A protein surface that mixes carboxylates with exposed nonpolar groups asks two things of a binder: it has to cover the greasy patches, and it has to avoid burying the charges without partners. The site here, on 4a-hydroxytetrahydrobiopterin dehydratase from Candidatus Amesbacteria, posed that problem to a nanobody. Every structure and binding effect below was computed, and however reasonable they look, none was measured.

The target sequence: MVDDWKPEKGKLVRELILEDFDAAVKLVNRIAVIAGELDHHPDIRIYDYKKLRIELYSHKEKRVTEKDWELAQRIEELLQFNGGQVKA

The starting nanobody: QVQLQESGGGLVQPGGSLRLSCAASGRTFNIRLSSWFRQAPGKEREFVAVAKRRDGRTFYADSVQGRFTVSRDDAKNTVYLQMNSLKPEDTAVYYCAIFIQYPGGRITSYWGQGTQVTVSA

Numbering runs sequentially along each chain and follows no antibody scheme. In the starting model, binder Leu33, Phe37, Phe47 and Phe99 surrounded target Trp69. Binder Arg32, Lys52 and Arg54 met the target's acidic N-terminal segment, while binder Ile107, in CDR3, lay against a target helix. A script chose the substitutions, and each trial was compared with the best design up to that point, the parent sequence.

Trial 1 changed Phe59 to Ile in CDR2, which was predicted to leave the binder far less able to bind the target. The phenylalanine had rested on target Pro7, and with isoleucine there was no reliable model of the complex. Aromatic faces pair well with proline rings, so a smaller, branched side chain may have been a poor replacement.

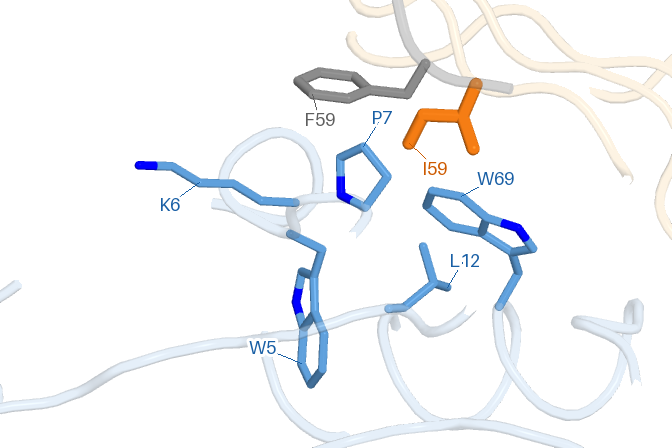
Phe59 to Ile near target Trp5, Lys6, Pro7 and Trp69, with the old side chain gray, the new one orange and target residues blue. Each close-up shows one of several predicted models, with close polar atoms joined by dashes; the text goes by what most predictions agree on, which may be fewer bonds.

Trial 2 combined Arg32 to Met in CDR1 with Ile107 to Phe, and lost heavily to the parent sequence on predicted affinity. Arg32 had formed a salt bridge with target Asp3, and Ile107 had fitted among target Val2, Gln73, Glu76 and Glu77. The variant could not be placed with confidence, and neither substitution could be blamed alone.

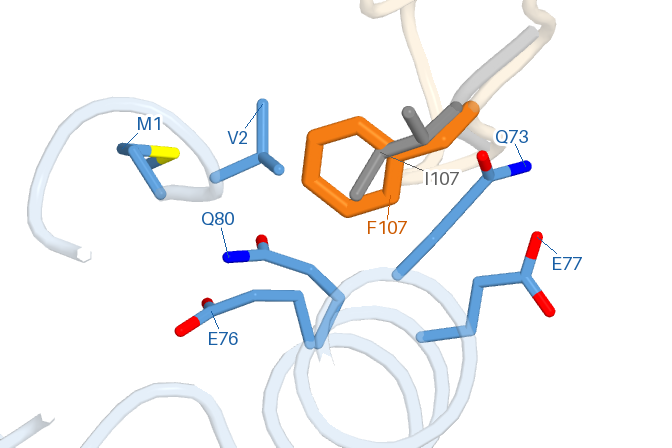
Ile107 to Phe among target Val2, Gln73, Glu76 and Glu77.

With Arg54 to Lys in trial 3, the complex was expected to be less stable. This CDR2 arginine had paired with target Asp3 and Asp4, whereas the lysine variant's position was uncertain. Since the charge was preserved, the loss suggested that arginine's reach, or its broad guanidinium group, helped it span neighbouring carboxylates.

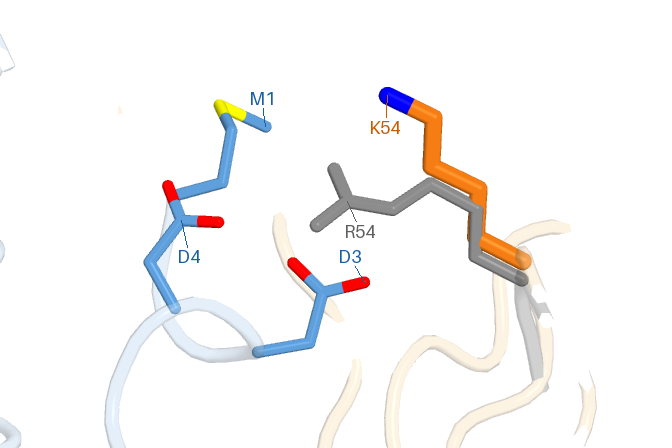
Arg54 to Lys beside target Met1, Asp3 and Asp4.

For Ile31 to Thr in trial 4, predicted binding improved greatly. Neither residue made a lasting contact with the target, so the contacts did not explain the gain. A smaller, more polar side chain might have favored a useful conformation of CDR1. Thr31 was carried forward in the parent sequence.

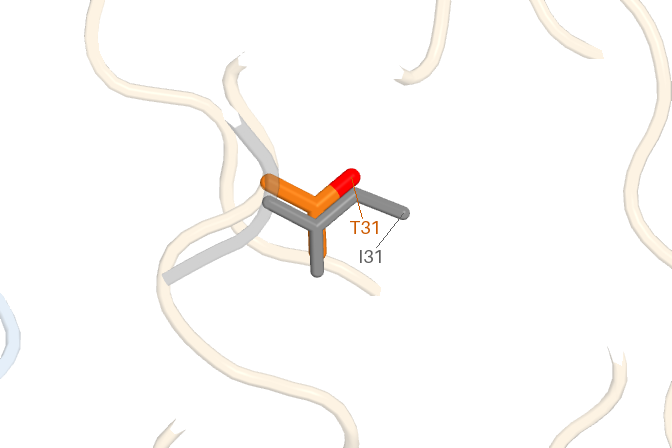
Ile31 to Thr, with no target residue near enough to draw.

Trial 5, Gln101 to Thr in CDR3, was predicted to make the binder much less able to hold the target. The glutamine had touched target Met1 and hydrogen-bonded to the backbone of target Val2. No dependable arrangement emerged for threonine, which is also polar but was perhaps too short to reach that backbone.

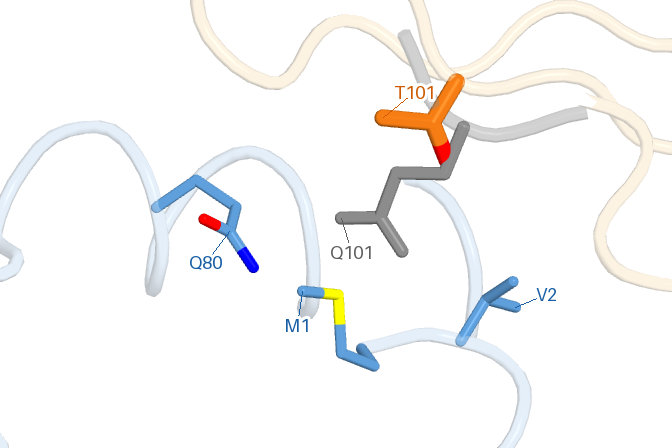
Gln101 to Thr near target Met1, Val2 and Gln80.

Trial 6 paired Gly104 to Asp with Thr108 to Ala, both in CDR3, and fell far behind the parent sequence on computed affinity. Binder position 104 went from grazing target Phe81 to grazing target Gln80, and position 108 gave up a faint contact with target Gln73. Such small changes explained little. Added negative charge near an acidic surface could have mattered, as could an altered loop shape.

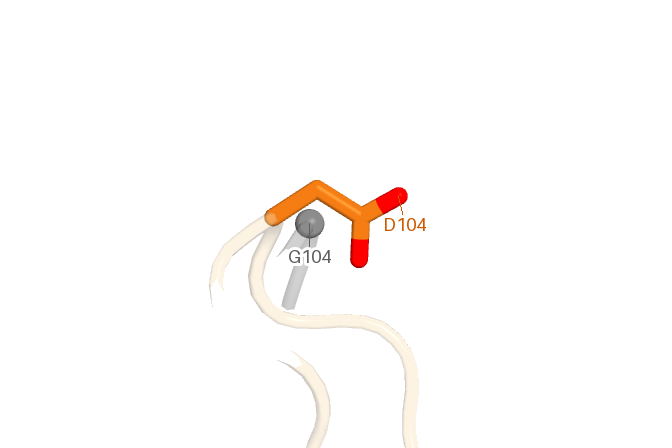
Gly104 to Asp, with no target residue within drawing range.

With Gly104 to Ala in trial 7, the modelled complex was about as stable as before. Alanine brushed target Phe81 as glycine had, and binder Phe99 picked up a contact with target Gln73. The loop evidently had room for a methyl group but gained nothing from it, and the parent sequence kept glycine.

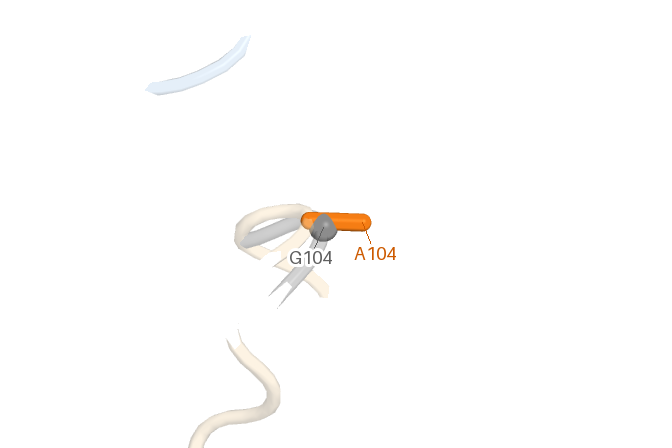
Gly104 to Ala, with no target residue close enough to appear.

For Ile107 to Trp in trial 8, predicted binding deteriorated sharply. The isoleucine side chain had nestled between target Val2 and the helix, while its backbone hydrogen-bonded to target Gln73 and Glu77. The tryptophan variant had no trustworthy placement. An indole ring was plausibly too bulky to let the loop lie so close.

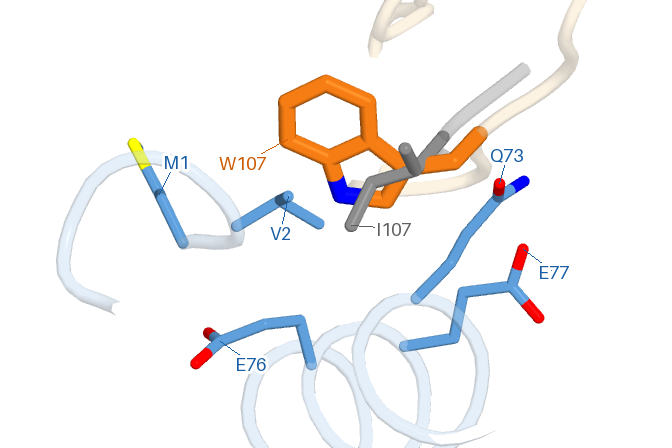
Ile107 to Trp among target Val2, Gln73, Glu76 and Glu77.

Trial 9, Arg32 to Tyr, was expected to leave the binder far less able to bind. In the parent sequence, this arginine lay along target Met1, Val2 and Asp3 and paired with the Asp3 carboxylate. The tyrosine complex was too uncertain to interpret, though a rigid ring may have fitted badly where a flexible chain had been.

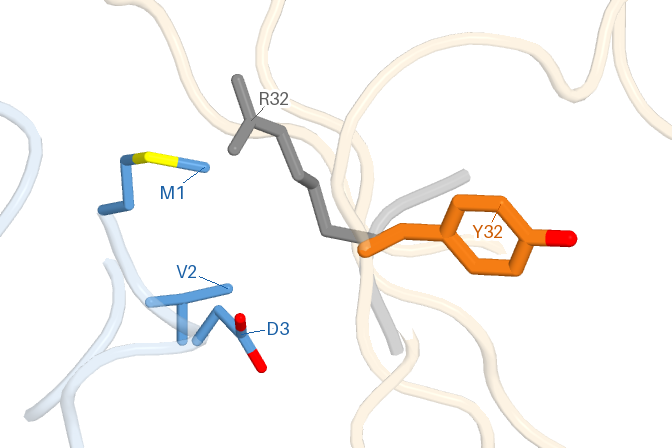
Arg32 to Tyr beside target Met1, Val2 and Asp3.

In trial 10, Leu33 to Ile in CDR1 lost to the parent sequence on predicted affinity. Both isomers contacted target Val2, Asp3 and Trp69, and binder Lys52 even gained a hydrogen bond to the backbone of target Trp5. The contacts therefore gave no clear cause, although branching closer to the backbone may have made the fit less snug.

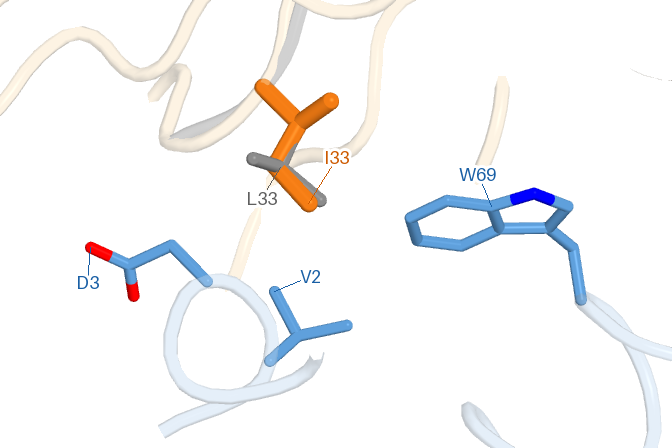
Leu33 to Ile against target Val2, Asp3 and Trp69.

With Leu33 to Phe in trial 11, the complex was predicted to be much less stable. Leucine had filled the space between target Val2 and Trp69, and phenylalanine yielded no convincing bound structure. Taken with the isoleucine result, this suggested that the position selected for shape as well as hydrophobicity.

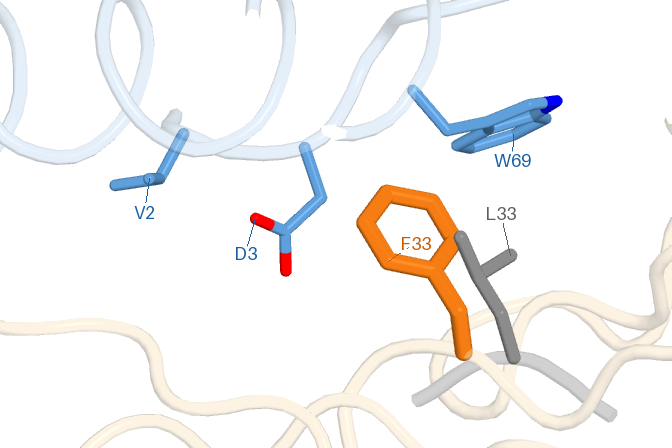
Leu33 to Phe with target Val2, Asp3 and Trp69.

For Lys52 to Arg in trial 12, computed binding improved. The new CDR2 arginine kept lysine's contact with target Asp3 and its hydrogen bond to that residue's backbone. Binder Arg54 also settled against Asp3, and binder Phe99 against target Gln73, although binder Ile107 lost its hydrogen bond to Gln73. Guanidinium offers more hydrogen-bond donors than an amine, which may have suited this acidic corner. Arg52 joined the parent sequence.

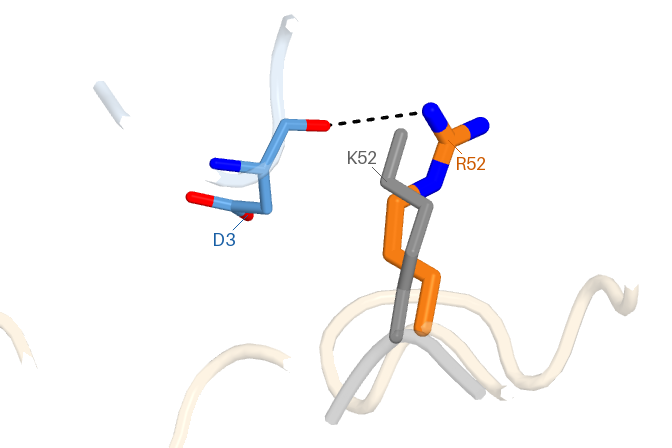
Lys52 to Arg next to target Asp3.

Trial 13, Arg32 to Leu, left the binder much less able to bind, according to the prediction. Leucine still covered target Met1, Val2 and Asp3 but could not form the salt bridge. Binder Gln101 also lost its hydrogen bond to target Val2, and binder Ile107 its contact with target Glu76. The damage may thus have come from a disturbed CDR3 as much as from the missing charge.

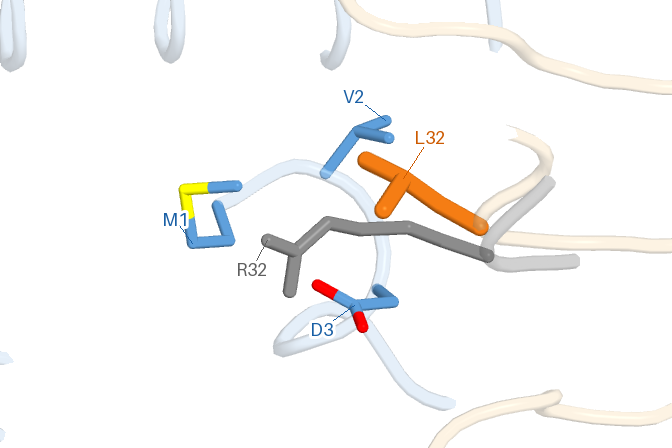
Arg32 to Leu alongside target Met1, Val2 and Asp3.

Trial 14 combined Val50 to Tyr in CDR2 with Ser109 to Lys in CDR3, and beat the parent sequence on predicted affinity. Valine had reached only target Pro7, whereas tyrosine also met target Trp69 and hydrogen-bonded to the backbone of target Trp5. Serine had skimmed target Gln73, whereas lysine formed a salt bridge with target Glu70. Nearby, binder Phe99 took over from Leu33 against target Val2, and binder Ile107 regained its hydrogen bond to Gln73. Either substitution could have supplied the gain, and both were carried forward.

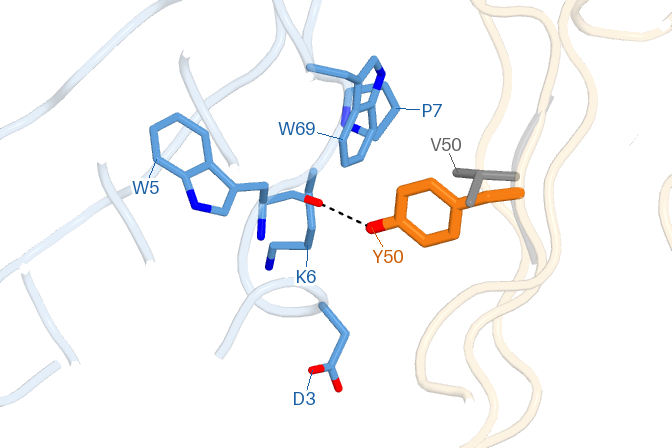
Val50 to Tyr near target Trp5, Pro7 and Trp69.

With Ile107 to Lys in trial 15, the complex was expected to be far less stable. Lysine held none of isoleucine's contacts with target Val2 or the helix, and binder Gln101 lost its hydrogen bond to Val2. Despite the neighbouring target glutamates, this spot appeared to need compact nonpolar packing more than a positive charge.

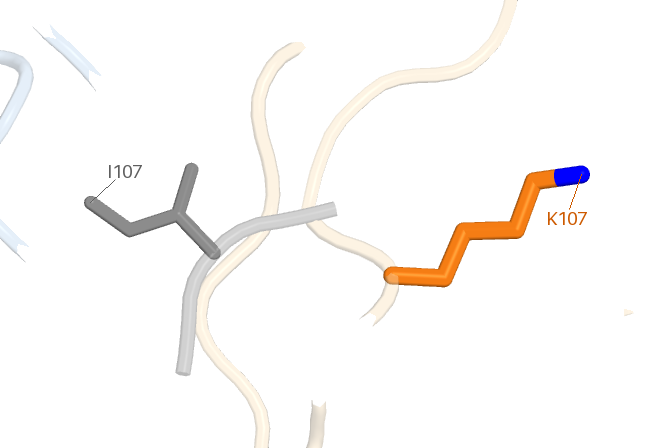
Ile107 to Lys, with the old binder laid onto the new pose and no target residue near enough to draw.

For Tyr50 to Leu together with Gly104 to Asn in trial 16, predicted binding was essentially unchanged. Leucine kept the contacts with target Pro7 and Trp69 without the hydrogen bond to target Trp5, and asparagine, like glycine, only grazed target Phe81. That hydrogen bond may have been dispensable, unless the two substitutions offset each other. The parent sequence stayed as it was.

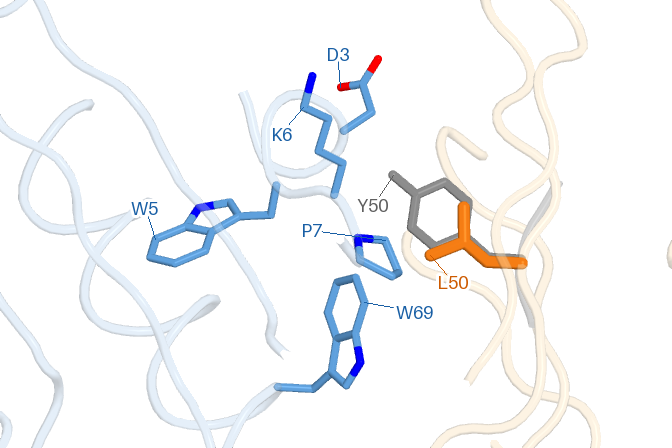
Tyr50 to Leu near target Trp5, Pro7 and Trp69.

Trial 17, Gly105 to Lys in CDR3, was predicted to leave the binder less able to bind. Glycine had lightly touched target Glu77, Gln80 and Phe81, and lysine retained only the faint contacts with Gln80 and Phe81. Binder Gln101 left target Met1 and Val2 for Gln80, and binder Ile107 slipped off target Glu76. New contacts, including binder Arg106 against Glu77, apparently did not make up for the rearranged loop.

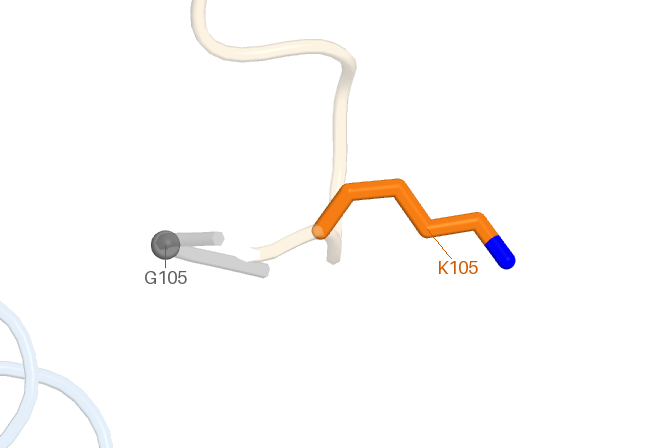
Gly105 to Lys, with the old binder superimposed on the new pose and no target residue within drawing range.

Trial 18 joined Arg52 to Gly with Ile107 to Met, and lost to the parent sequence by a wide margin on computed affinity. The nanobody sat differently on the target. Its position 52 left target Asp3 and merely brushed target Gln73, while its Met107 lay against target Trp5, Trp69 and Ala72 and bonded backbone to backbone with Trp5. Either substitution, or both, could have dislodged the earlier arrangement.

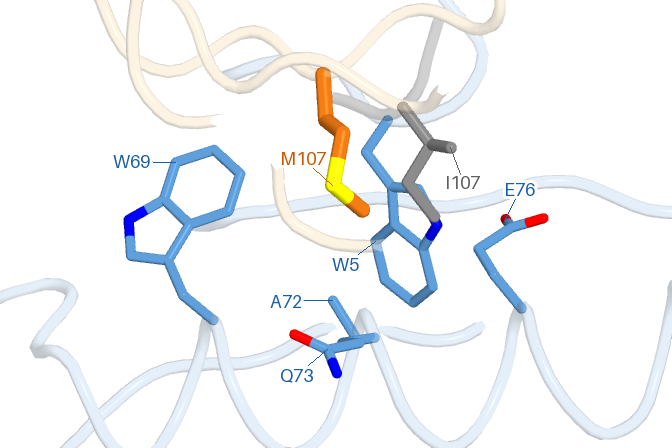
Ile107 to Met near target Trp5, Trp69 and Ala72, with the old binder laid onto the new pose.

With Arg32 to Val in trial 19, the modelled complex was about as stable as before. Valine lacked the salt bridge and hardly reached target Met1, Val2 and Asp3, but binder Leu33 regained its contact with Val2, and binder Glu44 added a backbone hydrogen bond to target Glu61. The salt bridge thus seemed inessential, at least in this parent sequence. Unlike leucine earlier, valine left the CDR3 contacts intact, which may explain the difference. Arg32 was retained.

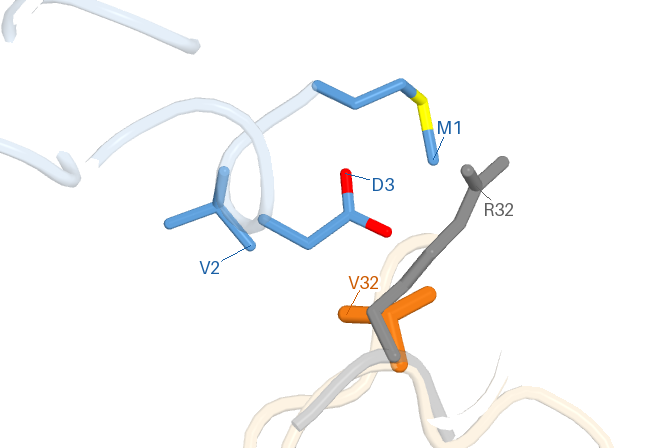
Arg32 to Val near target Met1, Val2 and Asp3.

The best design overall came from trial 14. It carried Ile31 to Thr, Val50 to Tyr, Lys52 to Arg and Ser109 to Lys, and was predicted to bind far better than the starting nanobody, with a confidently modelled interface.

The final sequence: QVQLQESGGGLVQPGGSLRLSCAASGRTFNTRLSSWFRQAPGKEREFVAYARRRDGRTFYADSVQGRFTVSRDDAKNTVYLQMNSLKPEDTAVYYCAIFIQYPGGRITKYWGQGTQVTVSA

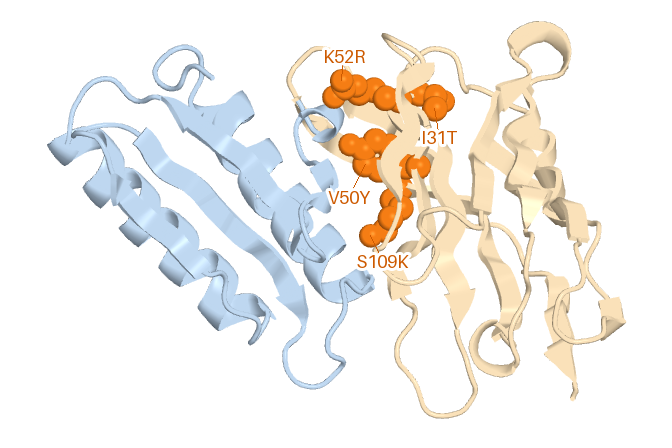
The whole final complex, with the target pale blue, the binder pale orange and the side chains that differ from the start as orange spheres.

The predictions favored a binder with a closely fitted nonpolar centre. Binder Leu33, Phe37, Phe47, Tyr50 and Phe99 enclosed target Trp69, while Phe47, Tyr50 and Phe59 covered target Pro7. Leucine was the best residue tried at position 33, and an aromatic ring did better at 59. Position 50 appeared to accept either tyrosine or leucine, both long enough to reach Trp69.

Around that centre, they favored positive side chains facing the target's acids: binder Arg52 and Arg54 by target Asp3 and Asp4, each preferred over lysine, and possibly binder Lys109 by target Glu70, though it was never tested alone. The framework supplied further salt bridges that went untested, from binder Glu44, Arg45 and Glu46 to target Lys67, Glu66 and Arg63, respectively. In CDR3, glutamine was preferred at 101 to reach the target backbone, glycine at 105, and isoleucine at 107 against the helix. Binder Thr31 brought a large predicted gain without any steady contact.

The changes to avoid in the binder were rings at 33 or 107, lysine at 105 or 107, tyrosine or leucine at 32, where valine was tolerated, and Asp104 combined with Ala108. More generally, variants that drew Gln101 away from the target's N-terminus and loosened Ile107 from the helix were predicted to bind less well.